Redesigning a nanobody against a Bacteroidota peptidase A2 domain-containing protein

The target is a peptidase A2 domain-containing protein from Bacteroidota.

Target sequence, possibly a single domain: MITLPIYKHSYDMSGAHYFVNLSIDDHSVDFLIDTGATNTVISMELAKQLESFSQCINLNENPIITFSDTINEVAIVPIKNFLIGDKLLNNILVVATNFSFIKNQSSLENFKSFDAVLGIDLLSLFNAKIDFKNNMISFYLPSKRFLKKYYNELLENIKKTN

Starting nanobody, numbered sequentially rather than by an antibody scheme: QVQLVESGGGSVQAGGSLRLSCAASGTTLRTMNFGWFRQAPGKEREGVAALLGLSGNTYYADSVKGRFTVSLDNAKNTVYLQMNSLKPEDTALYYCAAVVFLLGSPLDPSSYNYWGQGTQVTVSA

This is the structural model for those sequences.
């Protein structure tokens, strides 16, 4: 079990965002905790700064339909050094894409921009528990053997598609 | 190669039930995200239900909420669509679909890469 502090950022109109600080390739990154996000995502700008980006897999063949534009830049990045507290995980796959949807939220009072979202994929894979009373998140990591097998299969399936 | 094979379609009277199956091969369910889609003659393919293989999260079109249930069986490597209280407007060819990373809407056909051949469901008045 790994327990980390979470940080609340409150907005006018009773909204709030919660963040956890994690390290990827020795970069300290605030991840927005978002159970409504299907995938864990980092901005393409952040991804390109990471050593792991050299191993990315581009998925730019299908346009993503949005109201404002077609998103053509999507990559899968196998993060070599994904640090959660004192536990170092290898080859954790995250999605990298343009964070244009953040521009649409910039009109909120006191908006805190971010470059990373911790989505339901990793929250469920790491068996996360959020303690709002104490502003903590706890992770119950699966075995390294399970993670290796899981991510090897994901990579194999991605390569078969591409 | 990931392959999907649907079964369980057929004819029923309104108010009846059917269970569709989608047998997956070449992958495990936990590494994929699944959708059920349907297409009636002369209409566009529309999303019915979706299930995230790892988290178990589910999504339903408003027209089927409370009547349809999507589920999985990891031991059989199979995704199910339980359809209850069927109506004539549920008549369609039903497809199972899958994708490794669900980047768009769960009920949008363009979000999915792998498709089955479909199974026919016919609901008579």
């Amino acid at each position: 079990m790994i327990t980390l502090p979470i940080y609340k950022h409150s907005y006018d109109m009773s909204g709030a965002h919660y963040f956890v600080n994690l390290s990827i390739d020795d970069h300290s990154v605030d991840f927005l905790i978002d159970t409504g996000a299907t995938n864990t995502v980092i901005s393409m700008e952040l991804a390109k700064q990471l050593e792991s980006f050299s191993q990315c897999i581009n998925l730019n063949e299908n346009p993503i339909i949005t109201f404002s534009d077609t998103i053509n830049e999507v990559a899968i990045v196998p993060i070599k050094n994904f640090l959660i507290g004192d536990k170092l995980l290898n080859n954790i796959l995250v999605v990298a894409t343009n964070f244009s949807f953040i521009k649409n939220q910039s009109s909120l009072e006191n908006f805190k921009s971010f470059d990373a979202v911790l989505g339901i994929d990793l929250l469920s894979l790491f068996n996360a528990k959020i303690d709002f009373k104490n502003n903590m998140i706890s992770f119950y990591l699966p075995s390294k053997r399970f993670l290796k097998k899981y991510y090897n299969e994901l990579l194999e399936n991605i390569k078969k598609t591409n | 190669q990931v392959q999907l094979v649907e079964s369980g379609g057929g004819s029923v009277q309104a108010g009846g039930s059917l269970r569709l199956s989608c047998a997956a091969s070449g992958t495990t369910l936990r590494t994929m995200n699944f959708g059920w889609f349907r297409q009636a003659p002369g209409k566009e393919r529309e999303g019915v239900a979706a299930l995230l293989g790892l988290s178990g999260n589910t999504y339903y079109a408003d027209s089927v909420k409370g009547r349809f249930t999507v589920s999985l069986d990891n031991a059989k490597n199979t995704v199910y669509l339980q359809m209850n209280s069927l109506k004539p407007e549920d008549t369609a060819l039903y497809y199972c679909a899958a994708v490794v990373f669900l980047l768009g809407s769960p009920l949008d056909p363009s979000s999915y890469n792998y498709w089955g051949q479909g199974t026919q469901v016919t609901v008579s008045a």

All structures and binding effects described here are computed, and only experiments could confirm them.

The first step, S110K, replaces a serine in the binder's CDR3 loop that grazes target Ile65. The variant ranks lower than the starting design, which is retained. It cannot be placed reliably on the target, and so marginal an original contact does not explain the loss.

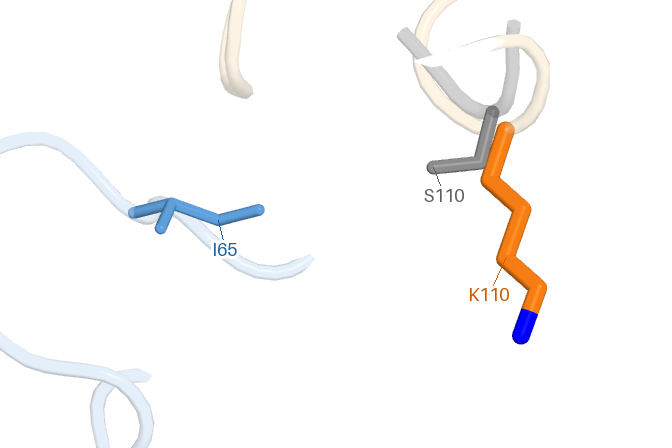
S110K beside target Ile65, with the old side chain in gray, the new one in orange and the target in blue. Only one of the repeated predictions is pictured each time, with dashes for its possible hydrogen bonds; the text goes by what most predictions agree on, which may be fewer bonds.

Next, L54Y alters a CDR2 leucine that rests against target Asp121, Leu125 and Tyr150. The replacement is predicted to be very harmful. No dependable binding geometry emerges; perhaps this site has too little room for an aromatic ring.

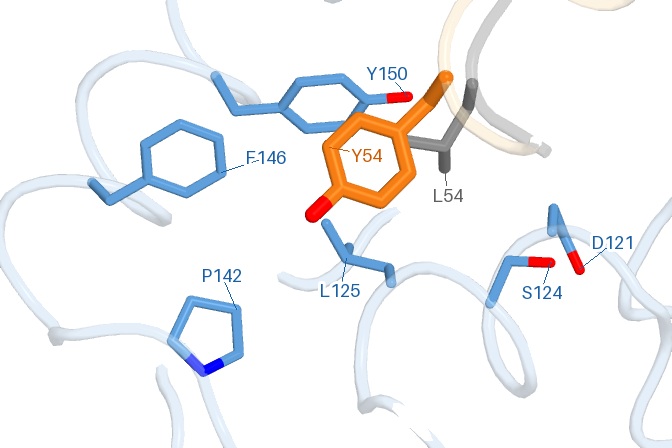
L54Y among target Asp121, Leu125, Phe146 and Tyr150.

The third step combines T27A, V100I and L103N. Binder Thr27, in CDR1, hydrogen-bonds to target Glu153 and Asn157. In CDR3, Val100 meets target Leu154, Asn157 and Ile158, while Leu103 meets target Ile64 and Val95. The combination comes out far behind in the prediction, with its placement uncertain. Removing a hydrogen-bonding hydroxyl or putting an amide against hydrophobic side chains could each be costly.

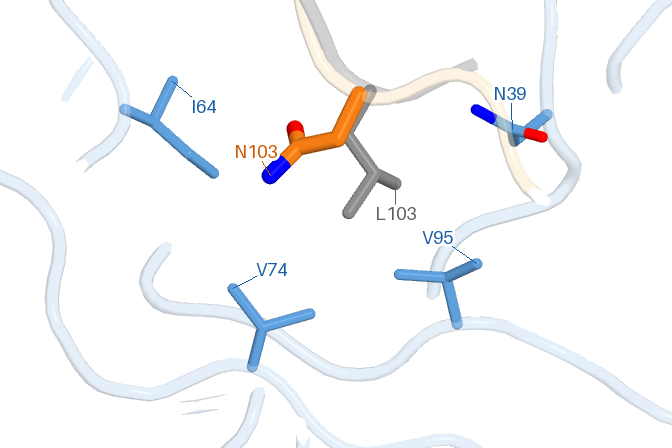
L103N overlaid on the earlier pose, near target Ile64, Val74 and Val95.

T31L, L103I and S110K revisit two CDR3 positions and also change binder Thr31, which lies against target Tyr150, Glu153 and Leu154 and hydrogen-bonds to Glu153 and Asn157. This variant is far inferior by the score and yields no trustworthy complex. A leucine side chain cannot make those hydrogen bonds, although its share of the loss is unknown.

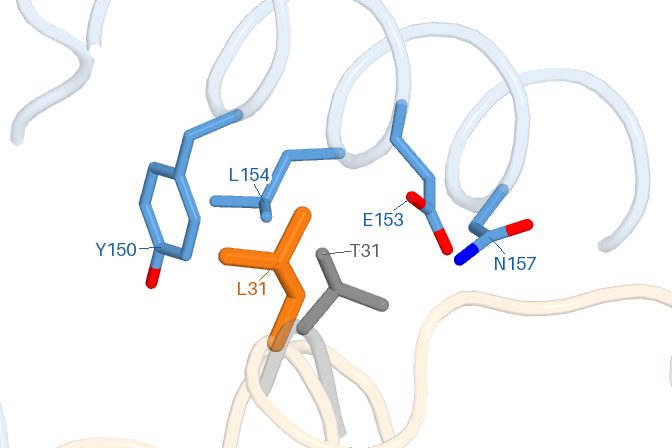
T31L overlaid on the earlier pose, with target Tyr150, Glu153, Leu154 and Asn157.

G26L and S55N enlarge two peripheral binder residues: Gly26 brushes target Asn157 and Lys160, and Ser55 brushes target Ile120 and Ser124. The pair is predicted to bind much worse. Without a reliable model, crowding and the loss of glycine's backbone freedom remain only possibilities.

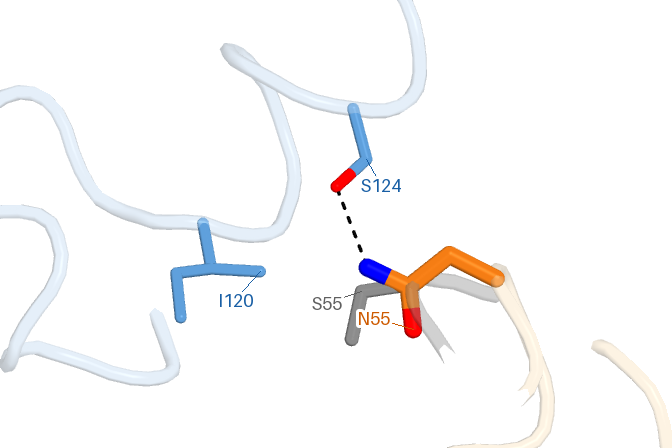
S55N beside target Ile120 and Ser124.

The sixth step applies L54I, V100T and S110K, still to the starting design. Binder Leu54 sits by target Leu125 and Tyr150, Val100 against the target helix bearing Asn157, and Ser110 near target Ile65. The variant ranks higher and becomes the best design so far. Ile54 and Thr100 keep their predecessors' partners, while Lys110 has no lasting contact. Binder Ser55 now settles against target Ile120, and binder Leu103 against target Val74. Replacements of similar size may let the loops seat more snugly, but none can be credited individually.

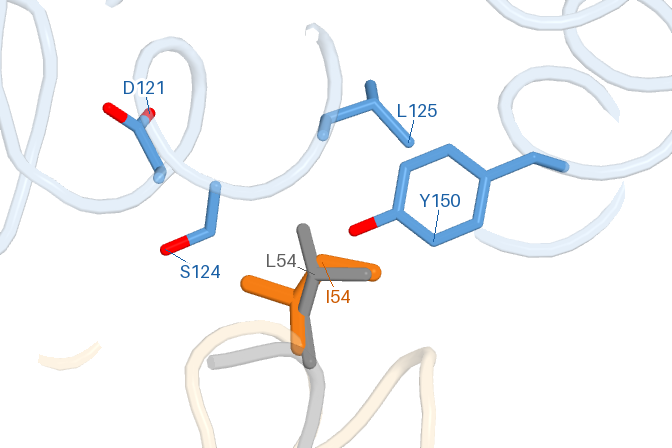
L54I among target Asp121, Ser124, Leu125 and Tyr150.

On this new background come T100I, L102Y and L103Y. Binder Thr100 contacts target Leu154, Asn157 and Ile158; Leu102 touches target Thr38 and makes a backbone hydrogen bond with Asn39; Leu103 now lies against target Leu59, Val74 and Val95. The set ranks far lower, with no convincing arrangement on the target. Three larger side chains may overfill the space around CDR3.

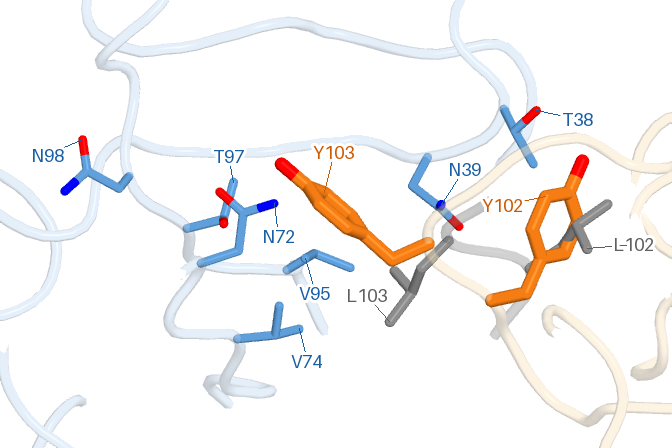
L103Y and L102Y overlaid on the earlier pose, near target Thr38, Asn39, Val74 and Val95.

In the eighth step, L103Y accompanies T31D and Y114Q. Besides Leu103's hydrophobic contacts, this involves Thr31's hydrogen bonds and Tyr114's faint contact with target Asn157, Lys160 and Thr161. Predicted binding is much worse, and the geometry is unresolved. One plausible contributor is repulsion between the new Asp31 and target Glu153.

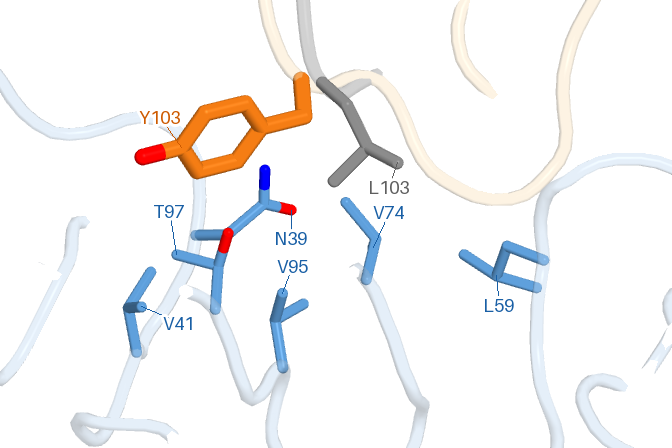
L103Y overlaid on the earlier pose, near target Leu59, Val74 and Val95.

F101L changes a single CDR3 residue, whose ring touches target Ile76, Leu93, Val95 and Ile158. By the score, the variant is far inferior to the best design so far. It has no secure placement; in this background, the smaller leucine may cover the hydrophobic patch too poorly.

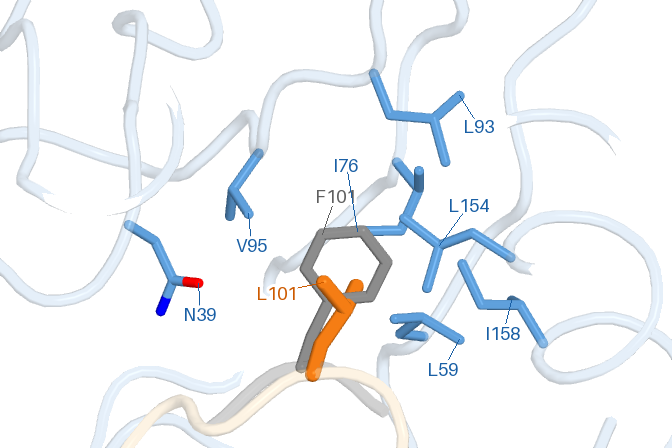
F101L among target Ile76, Leu93, Val95 and Ile158.

The tenth step pairs I54F with S55D in CDR2, where Ile54 contacts target Asp121, Leu125 and Tyr150, and Ser55 contacts target Ile120. Together they are predicted to be strongly harmful. The complex is uncertain, but a ring at 54 may again be too bulky, and target Asp121 may repel the added carboxylate.

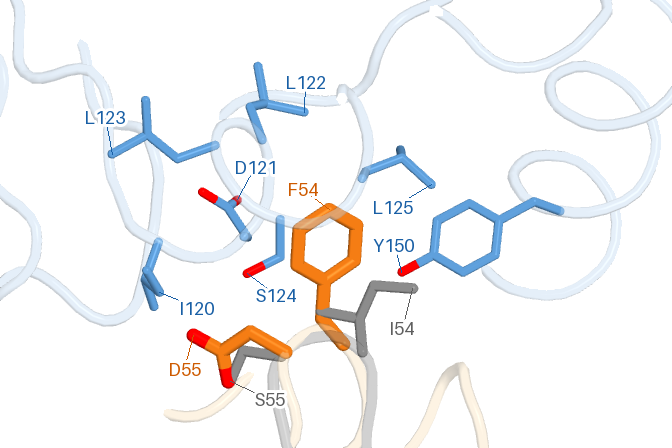
I54F and S55D overlaid on the earlier pose, with target Ile120, Asp121, Leu125 and Tyr150.

L103H alone replaces the leucine facing target Leu59, Val74 and Val95. It comes out far behind in the prediction and cannot be positioned with confidence. Histidine's flat, polar ring is probably a poor match for these aliphatic side chains.

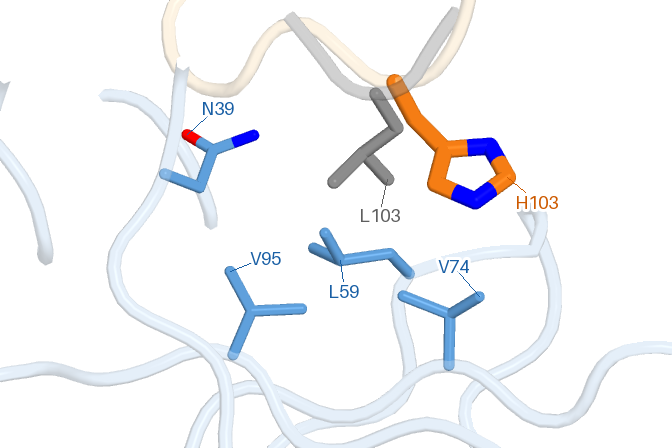
L103H overlaid on the earlier pose, near target Leu59, Val74 and Val95.

M32Y, L102E and L103D follow. Binder Met32 leans on target Asn157, Leu102 on target Thr38, and Leu103 on the patch around target Val95. The variant ranks much lower and lacks a credible bound structure. Burying carboxylates where leucines sat would strip them of water, a likely penalty whatever Tyr32 contributes.

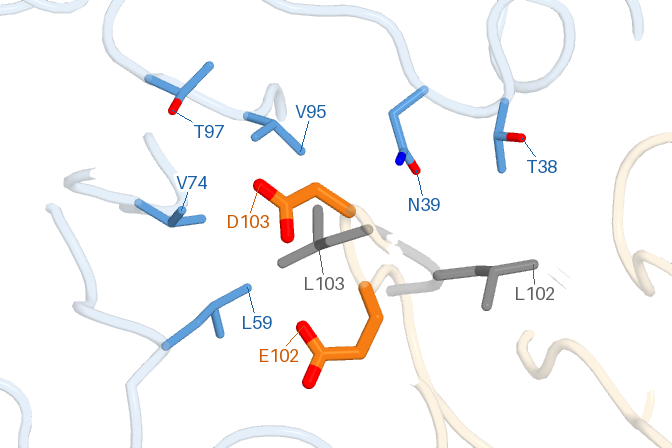
L103D and L102E overlaid on the earlier pose, near target Thr38, Asn39, Val74 and Val95.

The thirteenth step, Y114K, exchanges the CDR3 tyrosine that skims target Asn157, Lys160 and Thr161. The replacement is predicted to be helpful and is carried forward. Lys114 only brushes target Lys160, and binder Thr31 loses its hydrogen bond to target Glu153, so the contacts do not explain the gain.

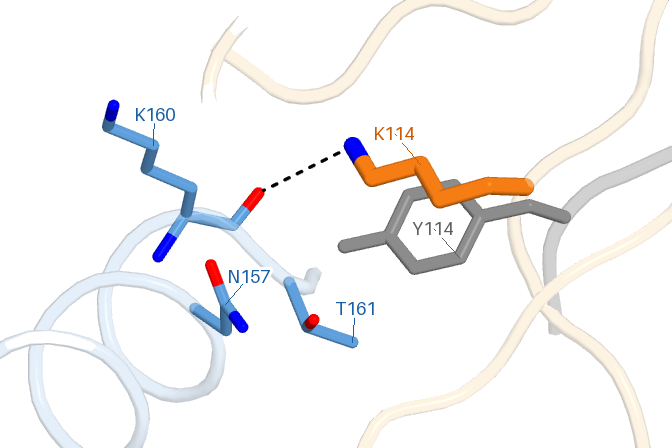
Y114K beside target Asn157, Lys160 and Thr161.

N57T and F101L are then made together. Binder Asn57, in CDR2, lightly touches target Ile120, while Phe101 covers target Ile76, Leu93, Val95 and Ile158. The pair comes out ahead in the prediction and gives the new best design so far. Thr57 stays marginal, Leu101 keeps target Ile76 and Ile158, and binder Thr31 regains its bond to target Glu153. Since F101L ranks far lower in the ninth step, its effect seems to depend on Thr57, Lys114 or both.

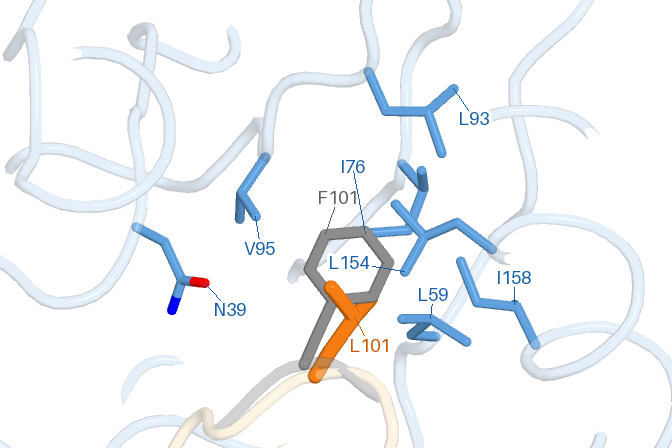
F101L with target Ile76, Leu93, Val95 and Ile158.

The fifteenth step brings T27Y, L52A and L103F. Binder Thr27 hydrogen-bonds to target Glu153 and Asn157, Leu52 in CDR2 touches target Thr38, and Leu103 at this stage rests on target Val95. The result is far inferior by the score. Phe103 reaches target Ile65, Ile71, Val74 and Val95, but Ala52 has no stable partner, and Tyr27 lies against target Asn157 and Lys160 without the old hydrogen bonds. Binder Thr31 and the Thr28 backbone lose their bonds to target Glu153, and Thr100 leaves target Leu154. Wider hydrophobic contact apparently cannot offset these losses.

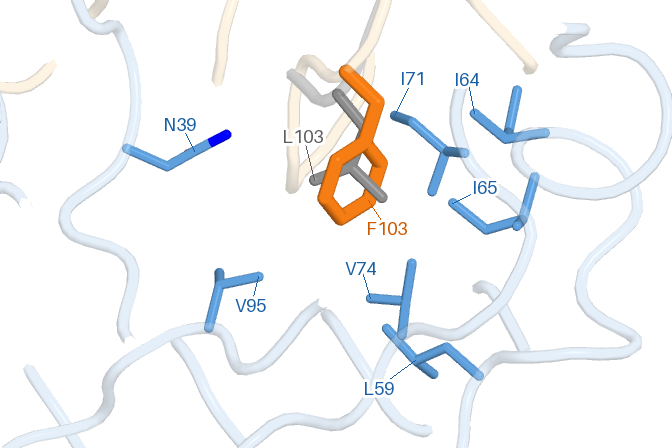
L103F among target Ile65, Ile71, Val74 and Val95.

L103Y is next tried by itself, again replacing the leucine on target Val95. It is predicted to bind much worse, with no well-defined complex. As with histidine, a rigid ring bearing a polar group seems ill suited to this patch.

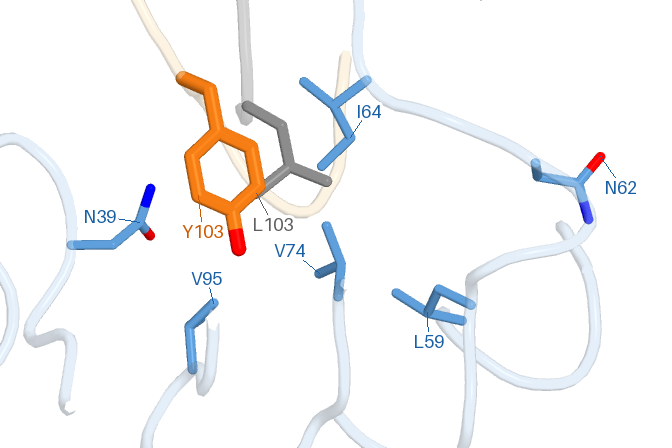
L103Y near target Leu59, Ile64, Val74 and Val95.

The seventeenth step joins S55G to two reversions, T100V and L101F. Binder Ser55 contacts target Ile120; Thr100 contacts target Leu154, Asn157 and Ile158; and Leu101 contacts target Ile76 and Ile158. This variant ranks lower. On the target, Phe101 adds Val95, Val100 trades Leu154 for Thr161, and Gly55 merely grazes Ser124. Binder Val2 and the Gly26 backbone engage target Lys160, and binder Arg30 forms a salt bridge with target Glu153. However, Thr27, Thr31 and the Thr28 backbone lose hydrogen bonds to that glutamate, which may outweigh the gains.

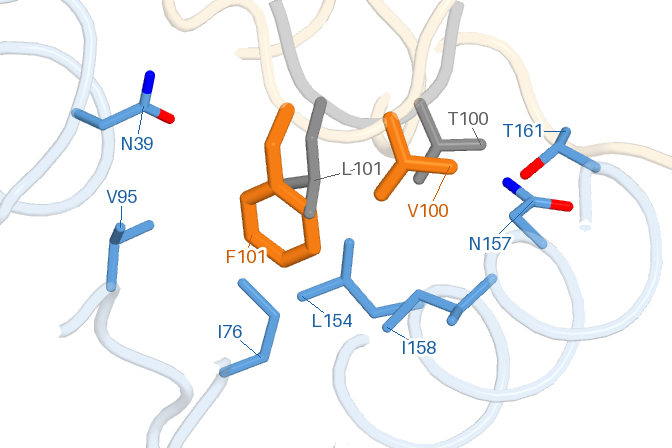
L101F and T100V with target Ile76, Val95, Leu154, Ile158 and Thr161.

T27I and I54A alter the threonine bonded to target Glu153 and Asn157 and the isoleucine against target Asp121, Leu125 and Tyr150. The prediction puts this pair far behind, without a reliable structure. Ile27 lacks the hydroxyl and Ala54 probably leaves a gap, so either could be responsible.

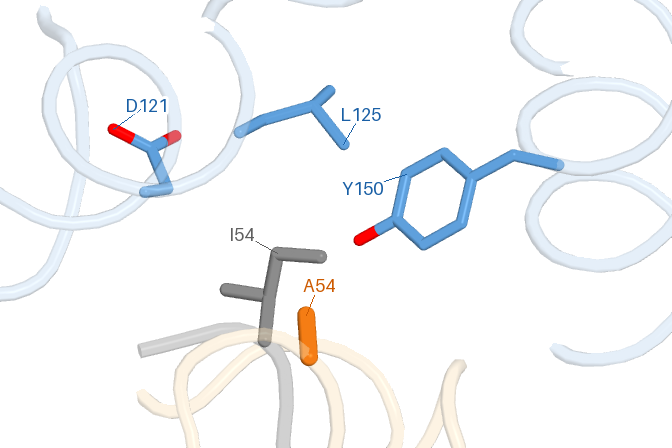
I54A beside target Asp121, Leu125 and Tyr150.

The best design overall comes from the fourteenth step and carries L54I, N57T, V100T, F101L, S110K and Y114K. It ranks far higher than the start, and its interface is predicted with moderate confidence.

Final sequence: QVQLVESGGGSVQAGGSLRLSCAASGTTLRTMNFGWFRQAPGKEREGVAALLGISGTTYYADSVKGRFTVSLDNAKNTVYLQMNSLKPEDTALYYCAAVTLLLGSPLDPKSYNKWGQGTQVTVSA

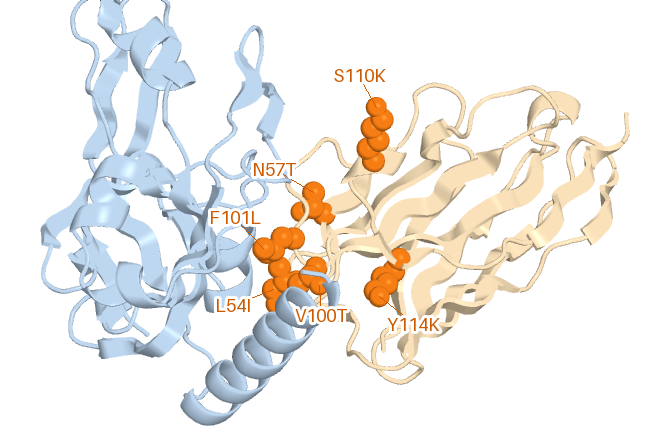
The final complex, with the target in pale blue, the binder in pale orange and side chains that differ from the start as orange spheres.

Against this target, the predictions favor small hydrogen-bonding residues in CDR1. Binder Thr27, Thr28 and Thr31 engage target Glu153, while Thr27, Thr31 and Met32 meet target Asn157. Every variant replacing Thr27 or Thr31 ranks far lower, though each carries other changes too. In CDR2, the favored design has medium-sized aliphatic side chains, Leu52 against target Thr38 and Ile54 against target Leu125 and Tyr150, with a small, neutral Ser55 beside target Ile120.

In CDR3, the predictions favor a compact Thr100 against the target helix, followed by three leucines: Leu101 on target Ile76 and Ile158, Leu102 at target Thr38 and Asn39, and Leu103 on target Val95. Binder Asn113 adds contact with target Thr161. Lysine is preferred to tyrosine at peripheral position 114, and Leu101 is supported only alongside Lys114 and Thr57. The clearest things to avoid are tyrosine at 54 and histidine or tyrosine at 103. Combined replacements also argue, less directly, against acidic residues near the target's carboxylates or hydrophobic patches, and against gaining new contacts at the expense of the hydrogen bonds to target Glu153.